The target is a pyrrolo-quinoline quinone repeat domain-containing protein from Streptomyces.

Target sequence: MDAASGGRRWQRSYGRDTWPTPAVGDGTVYLGSNGWYLWAVDAATGKERWKQETGAAHQSSPTVAEDTVYIGSEDMSLRAVNAATGEERCRLHTRGKVNSPPVVADGSVYVSSQDNFLHAVHT

Starting minibinder: SEKEIRLRVYKAAKNFLIELIEEGGDLSEEKAEKILKKMLDKLEEREGPSEILEEIIEEENVTEDQEENVFLLLAVIQALMEVIKNEAASQ

Structure prediction before any mutation:
């Protein structure tokens, strides 16, 4: 029943409200796992391009903008990582959980934080 | 064709599945491949991803420890399917 409402039934095994969705950019699929990793998978072959331990549980759905992947976390940060390697480029710290997918517009990345602010970072 | 797209998605998804199992999942290769084929069938029947997950978890007796791997597999399959279909359309 409520499968379209965010998958509440299958979420109970992880204890979360929502599961992150993958992002696709330049032939790569990006997806955060519950095991503290961000996966980059080749979209043609399905093989791992890289897997980076972020140390961040409960990661948001990632957003890809050119050569950078942005991902929020319940550790209250937004991470920007190199899309080709997974190496962290920078990290924005907020005072609340960053659960919403980042939004890219006009050379900036916007995230909603549970600190009640909309945060913007230049790409 | 649809058969060609399914084969490409299957091969790519199987490669990801093999890497996922190598990371130490509890899911046997045989069970995981059965699940993969079911996911493809259900996606071709245009079932939604939440319904697919619920049905597979129940039908294949997916344990709580295995649920993340089943989720990751479906998420990757959907992304692969989108990319491969777009490539086929552009020729």
């Amino acid at each position: 029943m409520d499968a379209a409402s965010g998958g509440r039934r299958w979420q109970r095994s992880y204890g979360r409200d929502t599961w992150p969705t993958p992002a696709v950019g330049d032939g790569t699929v990006y997806l955060g796992s519950n095991g503290w990793y961000l996966w980059a998978v080749d979209a043609a072959t399905g093989k791992e391009r890289w897997k980076q331990e972020t140390g961040a549980a409960h990661q948001s759905s990632p957003t890809v903008a050119e050569d950078t992947v942005y991902i929020g976390s319940e550790d209250m940060s937004l991470r920007a990582v190199n899309a080709a390697t997974g190496e962290e480029r920078c990290r924005l710290h907020t005072r609340g959980k960053v659960n919403s997918p980042p939004v890219v517009a006009d050379g900036s990345v916007y995230v909603s934080s549970q600190d009640n602010f909309l945060h913007a970072v230049h790409t | 064709s649809e058969k060609e797209i399914r084969l490409r998605v299957y091969k790519a998804a199987k490669n990801f599945l093999i890497e996922l199992i190598e990371e130490g999942g509890d899911l046997s290769e045989e069970k995981a491949e059965k699940i993969l084929k079911k996911m493809l069938d259900k996606l071709e029947e245009r079932e939604g991803p939440s319904e697919i997950l619920e049905e597979i978890i129940e039908e294949e007796n997916v344990t709580e420890d295995q649920e993340e791997n089943v989720f990751l597999l479906l998420a990757v399959i959907q992304a692969l399917m989108e990319v491969i279909k777009n490539e086929a359309a552009s020729q």

All structures and binding effects here are computed predictions, not measurements.

In the computational model, does A79M tighten or loosen the complex with the target?

Result: It loosens the modelled complex greatly. The binder's Ala79, on helix 4, rests against the target's Pro22 and Val29, and with methionine no reliable binding arrangement emerges. The longer side chain probably lacks room.

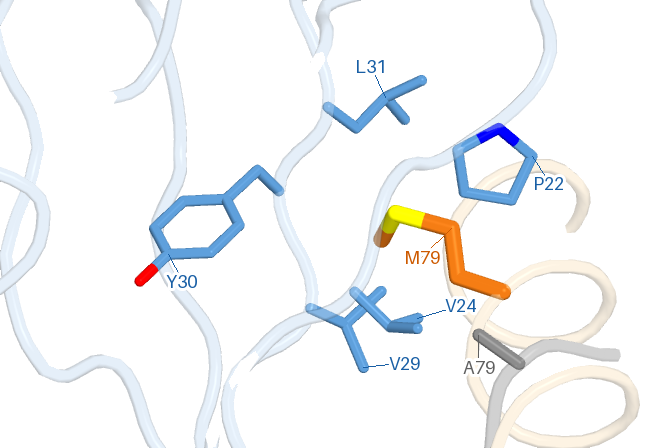
A79M near the target's Pro22 and Val29, with the old side chain gray, the new one orange and target residues blue. The close-ups each come from a single predicted structure, whose polar contacts are dashed; the description keeps to bonds found in a majority of the models.

Will the target be bound less tightly after S50Y?

Result: No, about equally tightly in the prediction, so the edit is set aside. On binder helix 3, Ser50 only grazes the target's Trp10, whereas tyrosine lies against it and hydrogen-bonds to the target backbone at Arg16, Thr18 and Trp19. The contacts do not explain why this brings no gain.

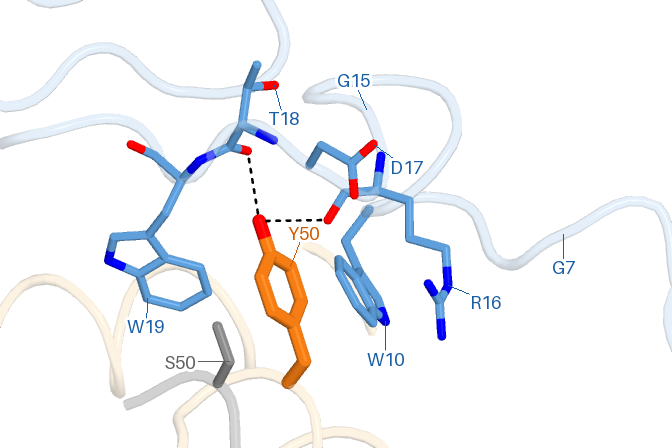
S50Y with the target's Trp10, Arg16, Thr18 and Trp19.

Quick check on A79Y: gain, loss, or wash?

Result: A large predicted loss. Alanine's fit against the target's Pro22 and Val29 gives way to a complex that cannot be placed with confidence. As with methionine, bulk is the likely problem.

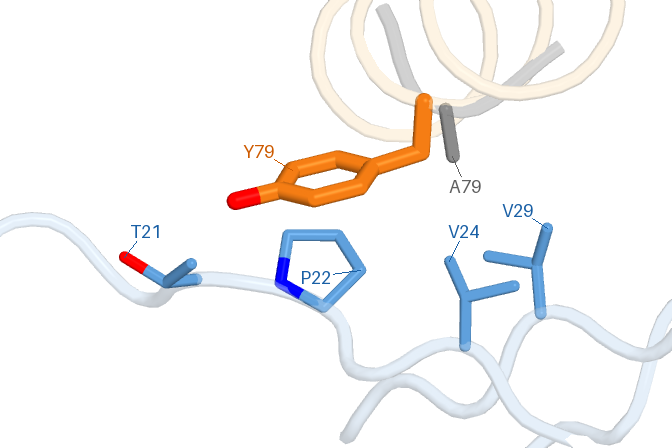
A79Y with the target's Pro22, Val24 and Val29.

Does L53I tighten or loosen the modelled complex?

Result: Neither; predicted binding is about the same, and the starting design stays. Leucine and isoleucine, similar in size and both nonpolar, each reach from helix 3 to the target's Trp10.

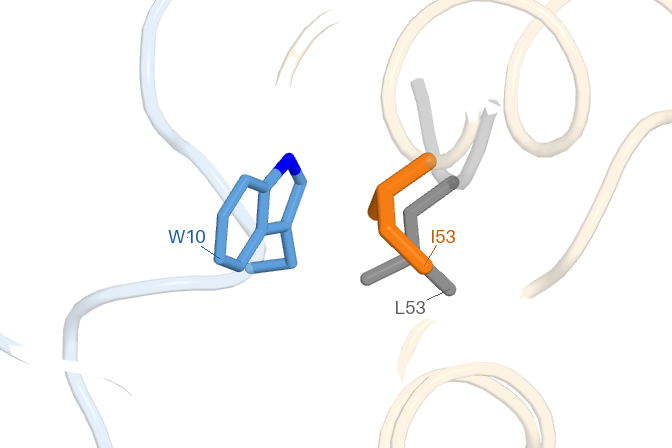
L53I beside the target's Trp10.

Will the target be held less tightly after L53F+E58K+A75Q?

Result: No, more tightly in the model, and this variant becomes the best design so far. The binder's Phe53 keeps the contact with the target's Trp10 and adds Trp19, plausibly because an aromatic ring packs well against tryptophans. On helix 4, Ala75 touches the target's Pro22, while its replacement Gln75 hydrogen-bonds to the target's Trp19 and Pro20 backbone. Binder position 58 makes no lasting contact either way. The edits arrive together, so none earns the credit alone.

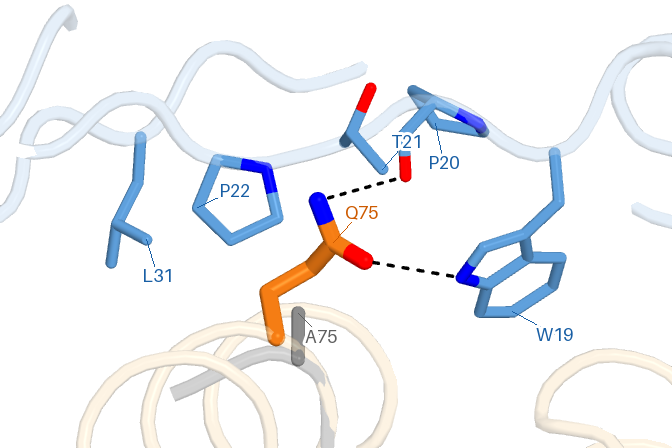
A75Q with the target's Trp19, Pro20 and Pro22.

A quick check on F71H: gain, loss, or wash?

Result: A predicted loss. In the best design so far, Phe71 on helix 4 nestles among the target's Trp10, Tyr14, Trp19, Pro20 and Ser33. Histidine keeps only Trp19, and its polar ring probably suits this largely aromatic patch poorly.

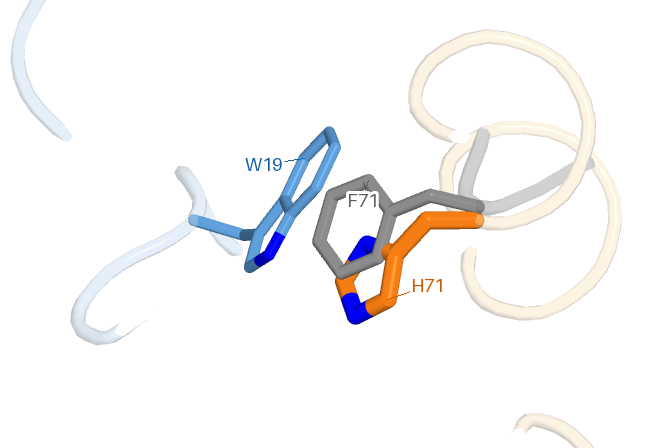
F71H by the target's Trp19, with the earlier binder laid onto the new pose.

In the model, does F16I+P49F+Q78K tighten or loosen the complex?

Result: It loosens the predicted complex greatly, and the binder shifts position. On helix 1, Ile16 still touches the target's Trp39 and Val41, but lacks phenylalanine's contact with Leu31 and backbone hydrogen bond with Gly46. The binder's Pro49 and Gln78 both engage the target's Trp19, and their replacements find no stable partner. Any of these losses could contribute.

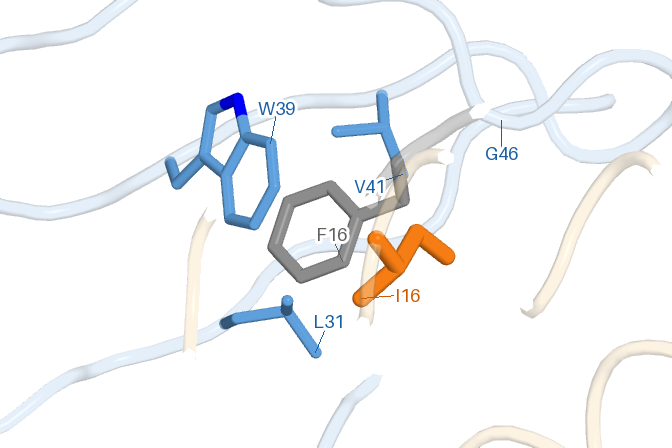
F16I with the target's Leu31, Trp39, Val41 and Gly46.

Will the target be bound less tightly after N15Y+E54D+Q75M?

Result: Yes, less tightly in the prediction. The binder's Tyr15 loses asparagine's hydrogen bond to the target's Thr45 backbone. Binder Met75 lies along the target from Trp19 to Pro22 but lacks glutamine's hydrogen bonds. Binder Asp54 trades a contact with the target's Gln11 for a salt bridge to Arg12, apparently too little compensation.

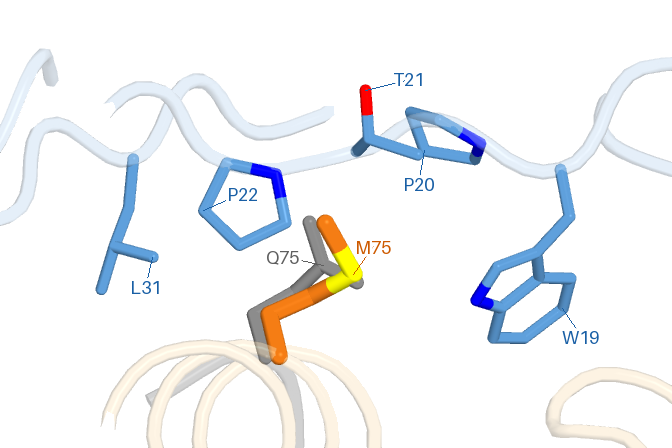
Q75M with the target's Trp19, Pro20, Thr21 and Pro22.

Is P49E+E51R+F53G a gain, a loss, or a wash?

Result: A computed loss. The edited helix 3 positions all disengage: Pro49 gives up the target's Trp19, Glu51 its salt bridge with the target's Arg16, and Phe53 the target's Trp10 and Trp19. Glycine has no side chain to pack, and arginine carries the same charge as Arg16, but their effects cannot be separated here.

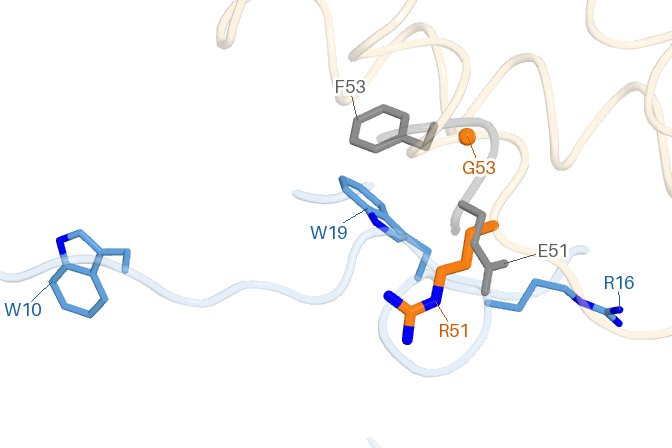
F53G+E51R with the target's Trp10, Arg16 and Trp19.

Does N15D+F16Y+E54K tighten or loosen the computed complex?

Result: It loosens the modelled complex greatly, leaving no dependable structure. Before the edits, the binder's Asn15 bonds to the target's Thr45 backbone, Phe16 sits against the target's Leu31, Trp39 and Val41, and Glu54 touches the target's Gln11. A hydroxyl in the nonpolar patch or a new charge beside the backbone might be costly, though the cause stays uncertain.

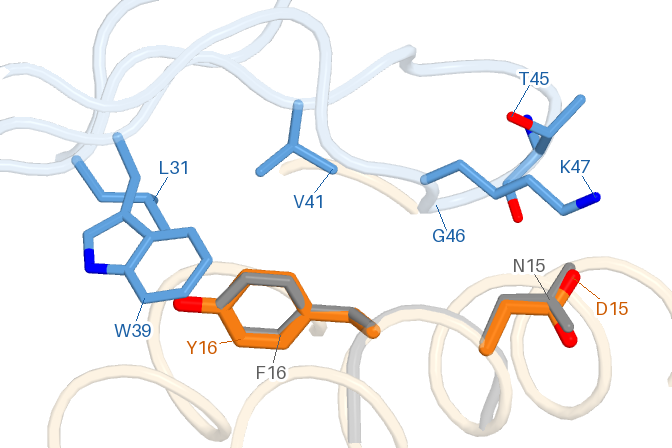
F16Y+N15D laid onto the earlier design's pose, near the target's Leu31, Trp39, Val41 and Thr45.

Will the hold on the target be weaker after E64I+E68N+A79T?

Result: Yes, it is predicted to be weaker. On helix 4, Glu68 touches the target's Trp10 and hydrogen-bonds to its Ser33 and Gly35 backbone, whereas the shorter asparagine hardly reaches that loop. Binder position 64 has little contact to lose. Binder Thr79 retains the target's Pro22 and Val29, though its extra bulk may also matter.

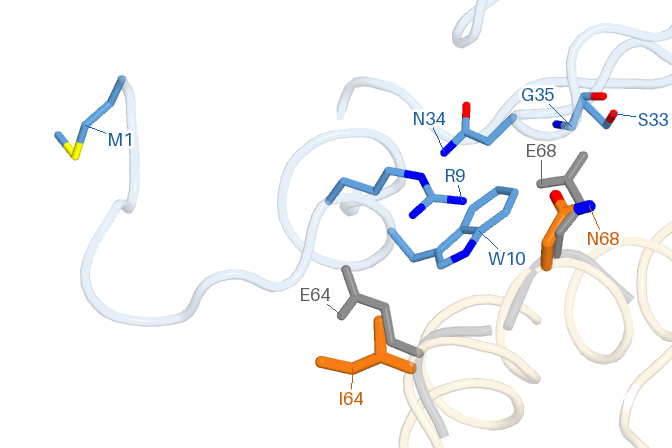
E68N+E64I with the target's Arg9, Trp10, Ser33 and Gly35.

Quick check on P49I+F71L+V83Y: gain, loss, or wash?

Result: Roughly a wash in the model, and the edits are not kept. The binder's Ile49 loses the target's Trp19, while Leu71 retains only that tryptophan. Binder Tyr83 keeps the target's Ala43 and exchanges Val24 for Gly27 and Ala44. Gains may offset losses, or nonpolar leucine may simply be tolerated better than histidine at position 71.

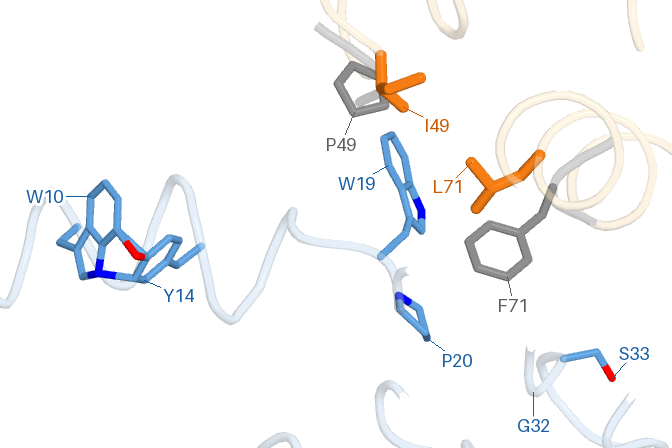
F71L+P49I with the target's Trp10, Tyr14, Trp19 and Pro20.

In the model, does E51R+F53Y+L80D tighten or loosen the complex?

Result: It loosens the predicted complex greatly, and the binder cannot be reliably placed. Binder Leu80 normally touches the target's Ala43, where burying an aspartate would probably be expensive. Reversing the charge facing the target's Arg16, or adding a hydroxyl near its Trp10 and Trp19, could also hurt.

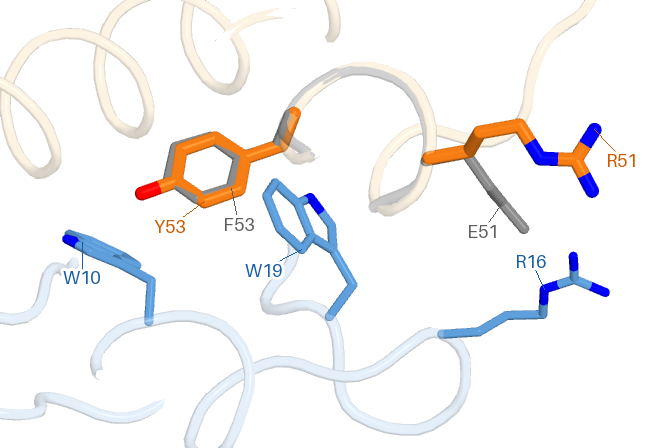
F53Y+E51R laid onto the earlier design's pose, with the target's Trp10, Arg16 and Trp19.

Will the target be bound less tightly after E23Q?

Result: No, about equally tightly as modelled, so glutamate stays. On helix 1, Glu23 forms a salt bridge with the target's Lys51 but sits near its negatively charged Glu48. Glutamine hydrogen-bonds to both and stays against the target's Trp39. Removing an attraction and a repulsion together may cancel out.

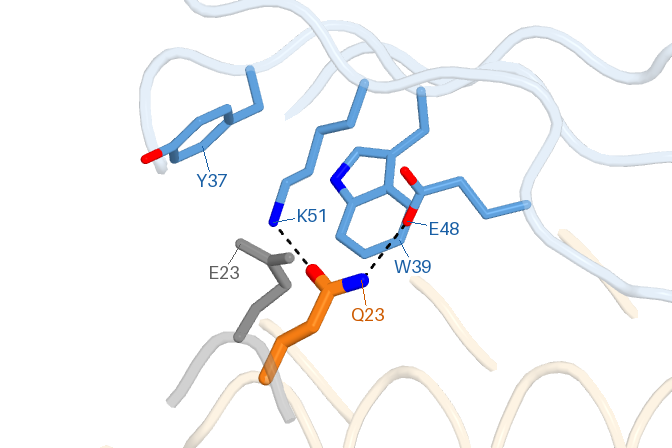
E23Q with the target's Trp39, Glu48 and Lys51.

Now S50Y on the best design so far: gain, loss, or wash?

Result: A predicted gain, making this variant the best design so far. Binder Ser50 touches the target's Trp19, and tyrosine extends that contact to Gly15 and Arg16. Elsewhere, binder Val76 meets the target's Val41, while binder Gln75 loses its hydrogen bond to Trp19. The same edit makes little difference in the starting design, so its value appears to depend on L53F+E58K+A75Q, perhaps through the seating of helix 3.

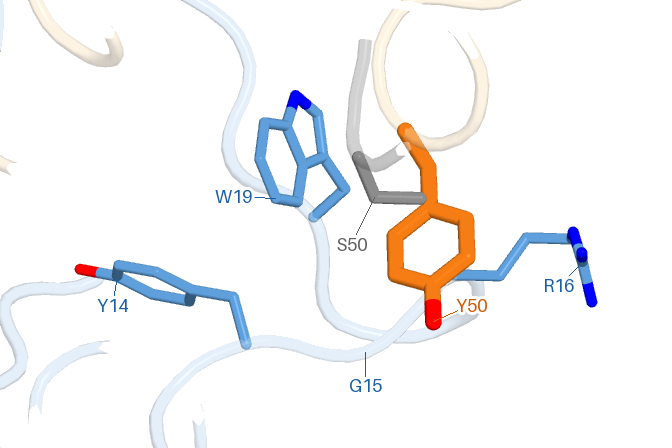
S50Y with the target's Gly15, Arg16 and Trp19.

Does E19L tighten or loosen the modelled complex?

Result: It loosens it greatly in the prediction. Despite their like charges, the binder's Glu19 hydrogen-bonds to the backbone of the target's Glu48, and it also touches neighbouring Lys47. Leucine lies against the target's Trp39 and Glu48, but its side chain cannot make that bond. The binder moves and its distant Glu51 loses the salt bridge to the target's Arg16, suggesting that Glu19 anchors the overall placement.

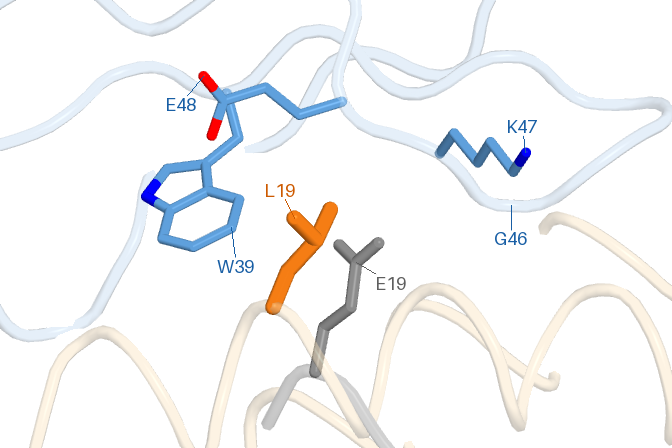
E19L with the target's Trp39, Lys47 and Glu48.

With the binder's Tyr50 in place, will the target be held less tightly after F71H?

Result: Yes, less tightly in the model. This time histidine keeps the target's Trp10, Tyr14, Trp19 and Pro20 and loses Ser33, while binder Gln75 loses its bond to the Pro20 backbone. Histidine fares worse whether most of its contacts survive or not, which points to polarity as a likely cause.

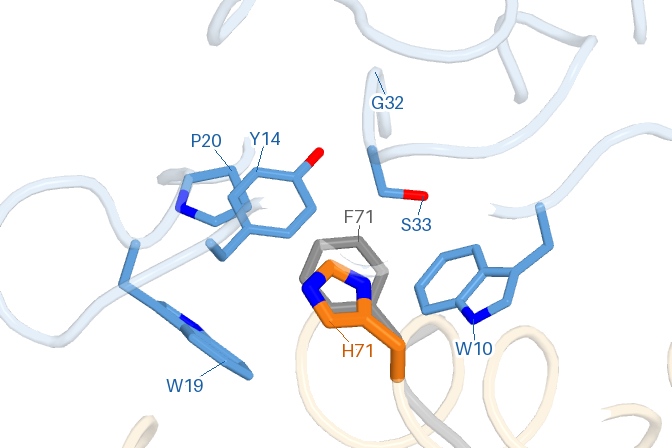
F71H with the target's Trp10, Tyr14, Trp19, Pro20 and Ser33.

Quick check on F53I: gain, loss, or wash?

Result: A large predicted loss. The binder's Phe53 spans the target's Trp10 and Trp19, whereas isoleucine reaches only Trp10. Binder Glu51 also loses its salt bridge, and binder Phe71 some of its packing. This single edit supports a role for Phe53 in the earlier joint gain, probably because its ring bridges tryptophans that neither leucine nor isoleucine spans.

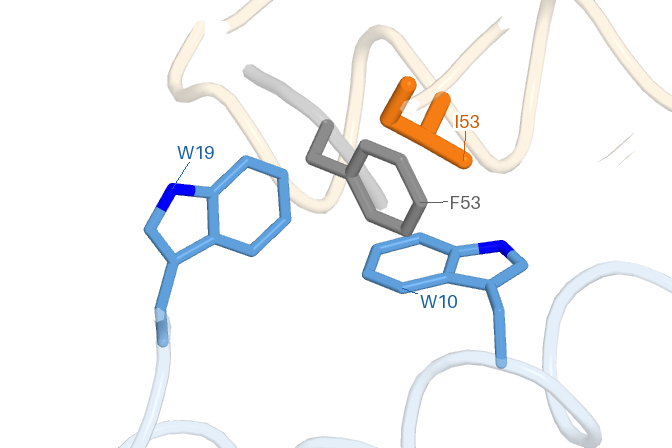
F53I with the target's Trp10 and Trp19.

The best design overall carries S50Y+L53F+E58K+A75Q. It is predicted to bind far better than the start, with a confidently modelled interface.

Final sequence: SEKEIRLRVYKAAKNFLIELIEEGGDLSEEKAEKILKKMLDKLEEREGPYEIFEEIIKEENVTEDQEENVFLLLQVIQALMEVIKNEAASQ

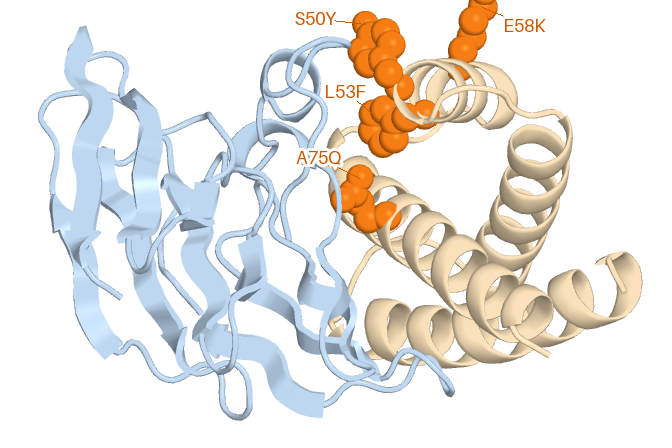
The whole final complex, with the target pale blue, the binder pale orange and side chains that differ from the start as orange spheres.

The predictions favor a binder that gathers aromatic side chains around the target's Trp10 and Trp19: Phe53, Phe71 and, once the other retained edits are present, Tyr50. Position 71 appears to need a nonpolar residue, with leucine tolerated in one combination. Binder Phe16 covers another nonpolar patch at the target's Trp39 and Val41, and position 79 is best kept as small as alanine against the target's Pro22 and Val29.

Among the binder's polar residues, the predictions most clearly favor Glu19, with its bond to the target's Glu48 backbone, while position 23 accepts glutamate or glutamine. The binder's hydrogen-bonding Asn15, Glu68 and Gln75, salt-bridging Glu51 and nonpolar Leu80 also look worth keeping, although, like Phe16, they are tested only alongside other edits. The changes to avoid in these models are bulk at 79, histidine at 71, leucine at 19 and loss of the phenylalanine ring at 53.